Engineer: The target is a bacterial DUF503 domain-containing protein, or possibly one domain of it. Where does our 84-residue minibinder sit?

Target sequence: MQISICKINARIYASHSLKEKRRVISSIKDKVSSKYKVSIAEVGFLDSPQLTEIGISIVSNRSKHSESVIDKVLEYIEGNFPSIEVIEIDRETIGGF

Starting binder: MNRRKRSARELREIAEELMDEIKKRRGESSRERRVAEFIARIMADEAENAADDDDDDDDRDFAVINLARNLAVLEELLRLRRSS

A model of the two together, with the target as the first chain:
């Protein structure tokens, strides 16, 4: 059993308030979790109206599968949420359980 | 009926207990602790969302399954450090 994690630091240009940011984050979470069956949450910058840190985790028996899913999630977010600017991606797969 | 609300509450309690356990282990490996903290934050948010959204049992079931998988990983990370 393996877990792949991904942390996305990003800025949301269209957001001018925490409420607007949370709308965007909620939309990202809903669409990503519905399409890719991953766990996804905002894990940092909760008090910032424009900055966000999005965490993603997926458990799988195969690391190539879980890493491929994270690749697709990243492509999906950038392609479907043009107001989001990805600043940094940090990802890691941990196995041997 | 109220099993799903209790399940979401139980998962939130489990996430809080795991965060406390991680705090006790601050003097050990930073990689496993960092990953455990990250997973626990995702679990807490997902459990809170599941408790708030009662309209769709399929969405709640997926959240519970994901949290259970994340919990299994956290237990292994934390357990391995106890045996040294």
């Amino acid at each position: 059993m393996q877990i792949s994690i991904c942390k996305i630091n990003a800025r949301i240009y269209a957001s001018h308030s925490l409420k607007e940011k949370r709308r965007v984050i909620s939309s990202i979470k809903d669409k990503v979790s519905s399409k890719y069956k991953v766990s996804i949450a905002e894990v940092g910058f909760l008090d910032s109206p424009q900055l966000t840190e999005i965490g993603i985790s997926i458990v799988s028996n195969r690391s190539k599968h879980s890493e491929s899913v994270i690749d697709k999630v990243l492509e999906y977010i950038e392609g479907n949420f043009p107001s989001i600017e990805v600043i940094e991606i940090d990802r890691e797969t941990i196995g041997g359980f | 009926m109220n099993r799903r609300k209790r399940s979401a509450r139980e998962l939130r309690e489990i996430a809080e207990e795991l965060m406390d356990e991680i705090k006790k282990r601050r003097g050990e490996s930073s990689r496993e602790r960092r990953v455990a903290e990250f997973i626990a934050r995702i679990m807490a948010d997902e459990a809170e969302n599941a408790a708030d959204d009662d309209d769709d049992d399929d969405d709640r079931d997926f959240a519970v399954i994901n949290l259970a998988r994340n919990l299994a990983v956290l237990e292994e990370l934390l357990r391995l450090r106890r045996s040294s």

Analyst: Its second and third helices lie across the target's strands, covering hydrophobic I3, I5 and V59 and small S39, G55 and S57, with charged K29 and E92 nearby. Every structure and outcome here is a computed prediction, not a measurement. Each design is compared with the template, the best design so far.

Engineer: What about I to A at position 39 and I to V at 42, in the second helix, with D to N at 59 in the third?

Analyst: This is predicted to improve binding and becomes the template. Binder A39 only grazes target I3, where isoleucine packed, while V42 trades target A41 for I40. Position 59 makes no lasting contact. The pose shifts, perhaps because smaller side chains let the helix settle against the strands.

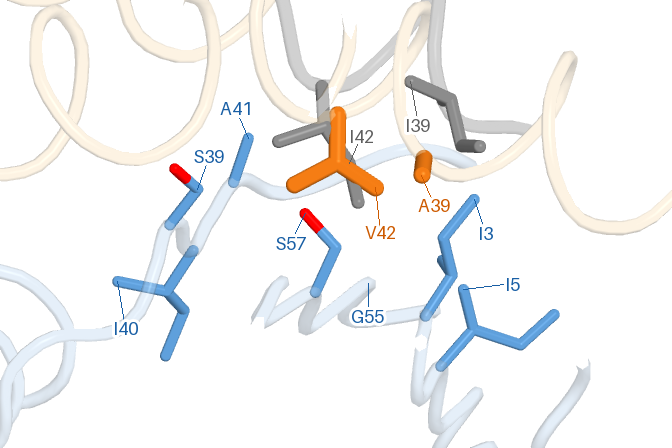
I42V and I39A near target I3, S39 and G55, with old side chains gray, new ones orange and target residues blue. The close-ups each come from a single predicted structure, whose polar contacts are dashed; only those that persist from model to model count as bonds in the text.

Engineer: And F to V at 38, D to A at 45 and E to D at 46?

Analyst: That scores below the template. Valine keeps target I5 and K7 but loses V43 and G55, suggesting the ring fills space beside the glycine. Binder D46 still hydrogen-bonds to target S39 but stops packing there; position 45 stays marginal.

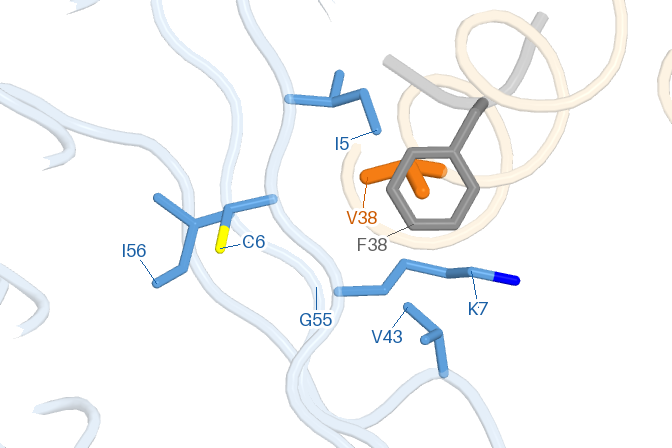
F38V near target I5, K7, V43 and G55.

Engineer: E to A at 32, with N to F at 70 in the third helix?

Analyst: It is a poorer predicted binder. Alanine largely releases target I94. Binder F70 packs against target I3 and V59 but gives up asparagine's hydrogen bond to S39, possibly a poor trade.

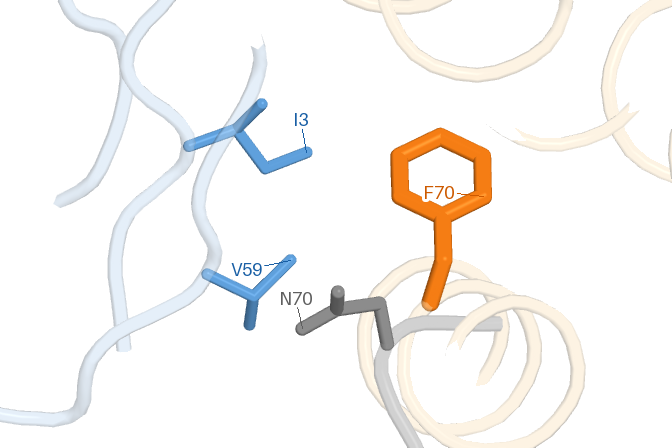
N70F near target I3 and V59, with the old binder laid onto the new pose.

Engineer: F to W at 38, M to I at 43 and F to L at 62?

Analyst: By the model, this is far less likely to bind, and it cannot be placed reliably. In the template, binder F38 covers four target residues, M43 brushes the strands and F62 rests on target S34. Tryptophan may be too bulky, but the mutations aren't separated.

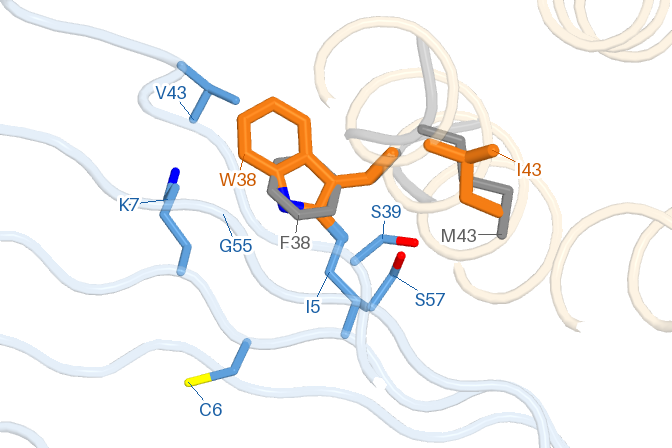
F38W and M43I near target I5, K7, G55 and S57.

Engineer: R to W at 31, E to Y at 46 and L to Y at 67?

Analyst: The design is far inferior by the score, with no trustworthy pose. It removes binder R31's salt bridge to target E92 and hydrogen bond to the T93 backbone, plus binder E46's bond to target S39. Binder L67 was peripheral. Three large rings may be hard to accommodate.

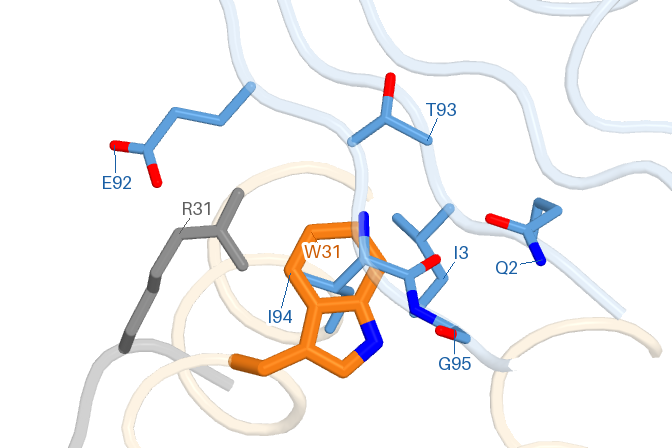
R31W near target E92, T93 and I94, with the variant laid onto the earlier design's pose.

Engineer: R to M at 31, D to S at 45 and V to S at 73?

Analyst: It scores about level, so the template stays. Methionine packs against target E92, binder S45 remains marginal, and binder S73 keeps target V59 but loses M1. Both binder R31 and R34 lose their salt bridges to target E92, so those seem dispensable here.

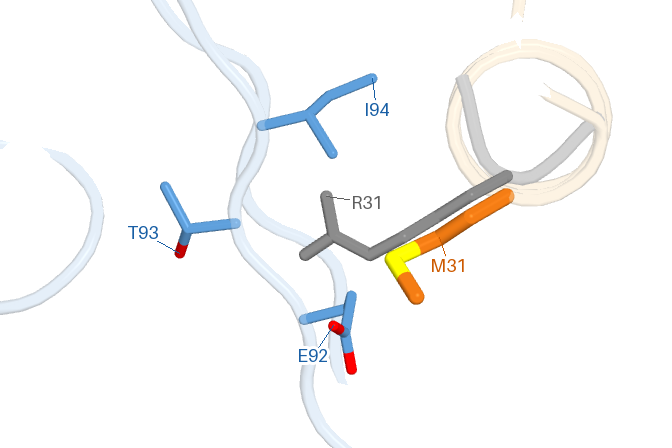
R31M near target E92, T93 and I94.

Engineer: N to D at 49 in the second helix and L to I at 77 in the third?

Analyst: This scores above the template and replaces it. Asparagine scarcely reached target K29, whereas aspartate forms a salt bridge with it. Isoleucine keeps target M1 and I3 and adds F97. Either the charge pairing or the extra hydrophobic contact could help.

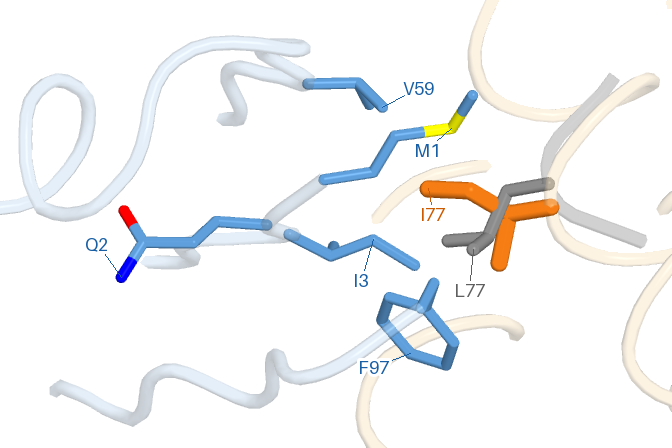
L77I near target M1, I3 and F97.

Engineer: R to W at 31, N to M at 70 and E to Y at 76?

Analyst: These are predicted to impair binding greatly, leaving the placement uncertain. Methionine cannot reproduce binder N70's hydrogen bonds to target S39 and the V59 backbone. Binder R31's polar links go too, and E76, which lay against target M1, becomes bulkier. Any could be responsible.

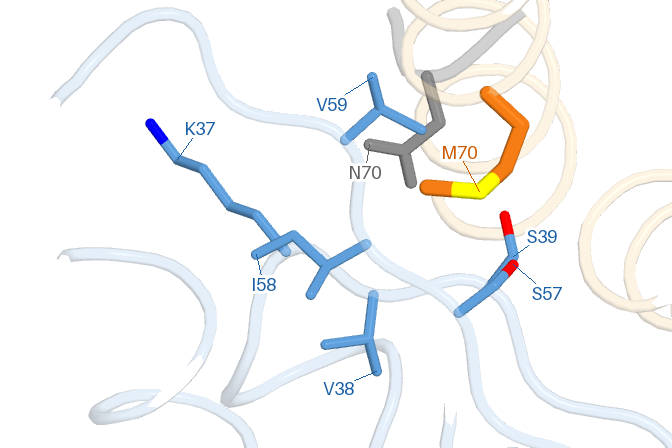
N70M near target S39 and V59, with the variant laid onto the earlier design's pose.

Engineer: R to E at 34, A to V at 39 and E to D at 76?

Analyst: That is a much poorer predicted binder. Binder E34 loses arginine's salt bridge to target E92 and may be repelled. Valine packs on target I3, but binder E32 and V35 lose contacts, hinting that extra bulk displaces the helix. Position 76 moves from target M1 to F97.

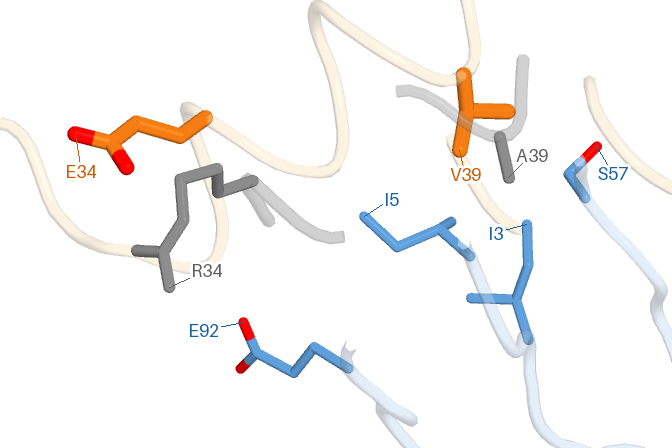
A39V and R34E near target I3, S57 and E92.

Engineer: R to E at 41, E to L at 46 and L to R at 80?

Analyst: It scores far below the template, without a dependable pose. Binder R41's hydrogen bond to the target V43 backbone and E46's to target S39 are both forfeited, while L80 only skimmed target M1. The cause is unresolved.

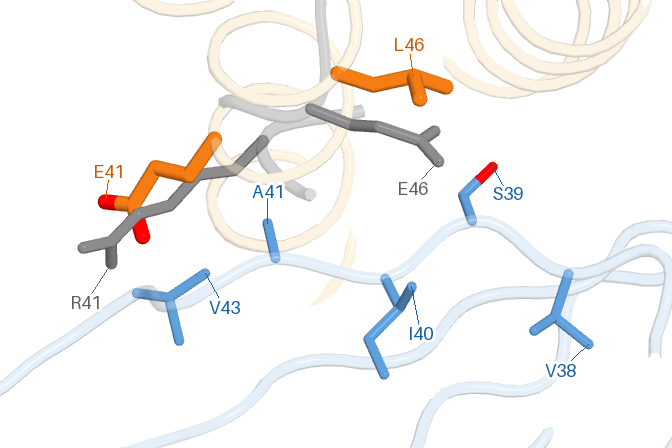
E46L and R41E near target S39 and V43.

Engineer: A to Y at 39 and R to L at 41?

Analyst: The model makes binding much less likely. Tyrosine packs on target I3 and hydrogen-bonds to S57; leucine keeps target V43 but loses the backbone bond. The pose shifts and binder V42 leaves target S39, so the ring may act as a wedge.

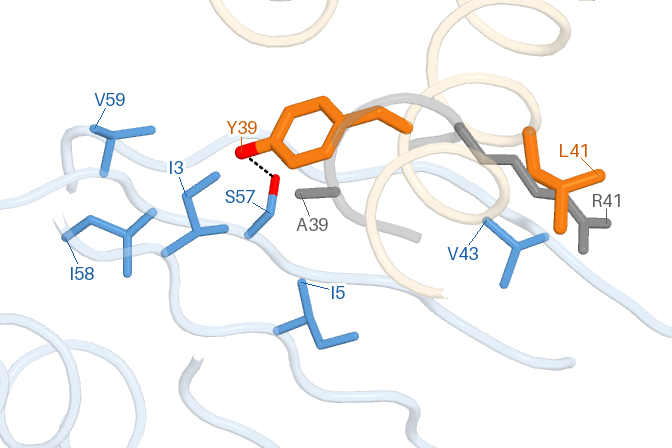
A39Y and R41L near target I3, V43 and S57.

Engineer: E to F at 46, F to R at 62 and V to L at 73?

Analyst: Superior by the score, this becomes the template. Binder F46 exchanges a hydrogen bond to target S39 for packing across S33, S39 and I40. Leucine adds target S60 to V59, while arginine lets go of target S34. Broader packing may outweigh several lost hydrogen bonds, though designs with tyrosine or leucine at 46 fare badly, so hydrophobicity alone is no guarantee.

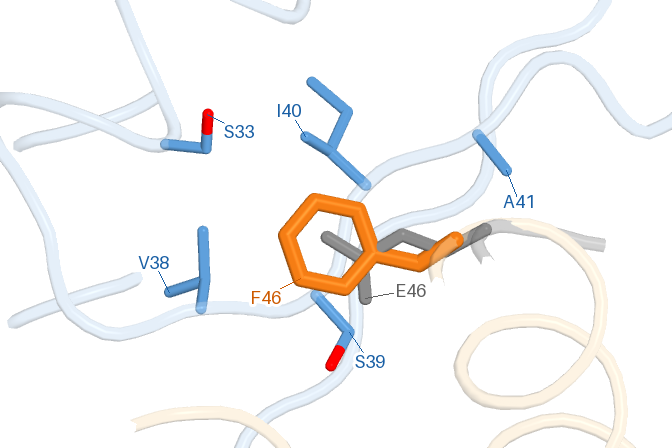
E46F near target S33, S39 and I40.

Engineer: A to M at 36 in the second helix and N to T at 66 in the third?

Analyst: This is a better predicted binder, and both mutations carry forward. Methionine packs against target I3, which alanine hardly reached. Threonine keeps target K37 and adds V38. Both plausibly cover more nonpolar surface.

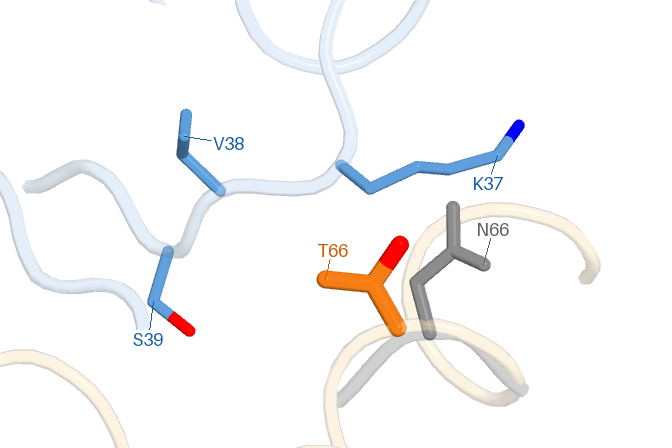
N66T near target K37 and V38.

Engineer: E to D at 32, R to F at 41 and L to V at 73?

Analyst: Predicted binding is essentially unchanged, and the template stands. Aspartate keeps target I94, and valine adds target M1 and N61. Phenylalanine packs on target V43 without arginine's backbone bond, so that bond appears nonessential.

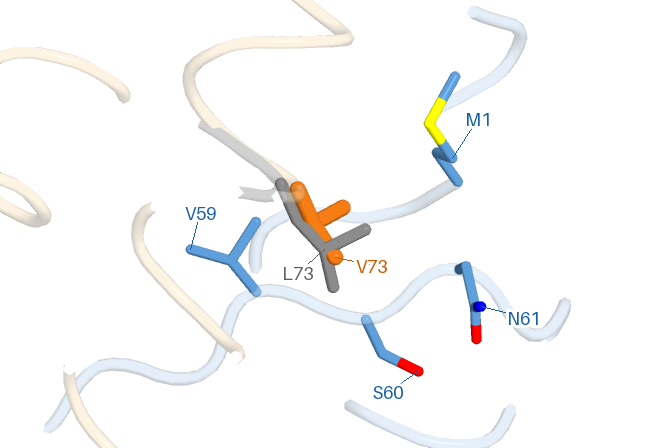
L73V near target M1, V59, S60 and N61.

Engineer: A to Y at 39 and V to N at 42?

Analyst: The pair is far inferior by the score. Tyrosine trades binder A39's backbone bond to target S57 for packing on I3, S57 and V59. Asparagine hydrogen-bonds to target G55 and S57 but loses valine's packing on I40 and I56. Crowding, or burying a polar group, may outweigh the new bonds.

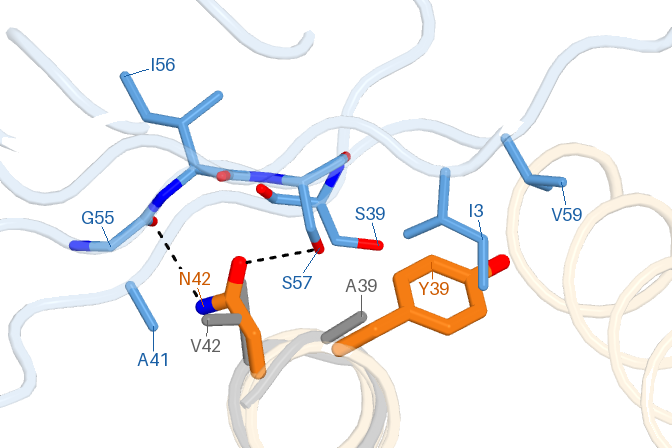
V42N and A39Y near target I3, G55, I56 and S57.

Engineer: M to Y at 36 and L to V at 74?

Analyst: Binding is predicted to be severely impaired. Tyrosine reaches beyond target I3 to I94 and F97, while position 74 stays marginal. Binder A39 loses its bond to target S57 and F46 leaves target I40, suggesting the rigid ring unsettles the helix where flexible methionine fits.

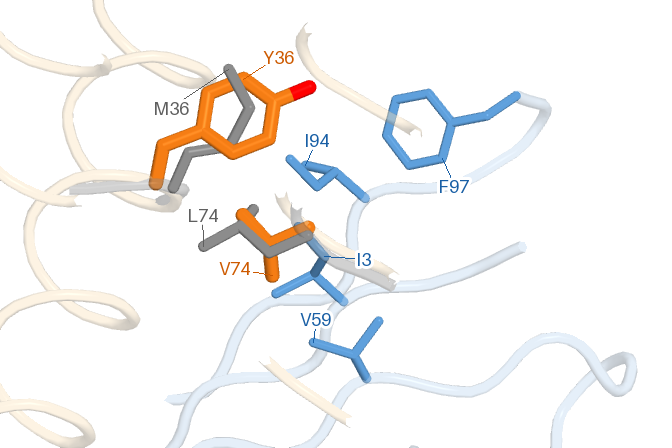
M36Y and L74V near target I3, V59, I94 and F97.

Engineer: Which design is best overall?

Analyst: The template that adds methionine at 36 and threonine at 66. It scores far above the start, with a confidently predicted interface.

Final binder: MNRRKRSARELREIAEELMDEIKKRRGESSRERRVMEFAARVMADFAEDAADDDDDDDNRDRAVITLARNLALLEEILRLRRSS

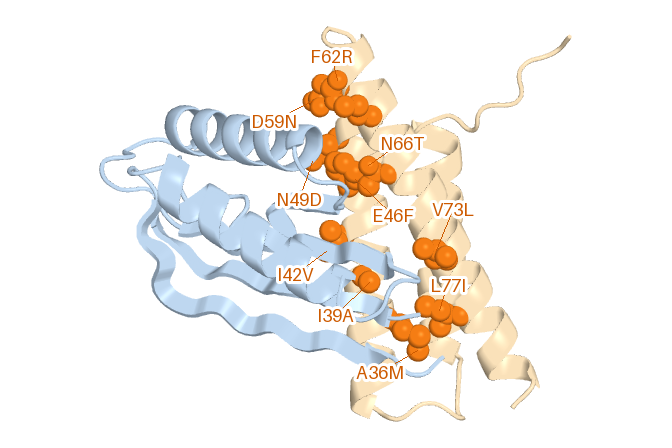
The final complex, with the target pale blue, the binder pale orange and side chains that differ from the start as orange spheres.

Engineer: What does this target want from a binder?

Analyst: Because mutations come in groups, individual preferences are inferences. The predictions favor a close-fitting, hydrophobic second helix: binder V35 and F38 over target I5, flexible M36 on target I3, small A39 and V42 by target S57, and F46 on target S33, S39 and I40. Binder D49 pairs with target K29. In the third helix, they favor T66 against target V38, polar N70 bonding to the target V59 backbone, and I77 against target M1, I3 and F97. Binder positions 31, 41 and 73 tolerate some substitutions.

They disfavor anything larger than alanine at binder position 39, tyrosine at 36, valine or tryptophan at 38, tryptophan at 31, asparagine at 42, large hydrophobes at 70 and an acid at 34 near target E92. Added contacts seem useful only when the second helix stays seated.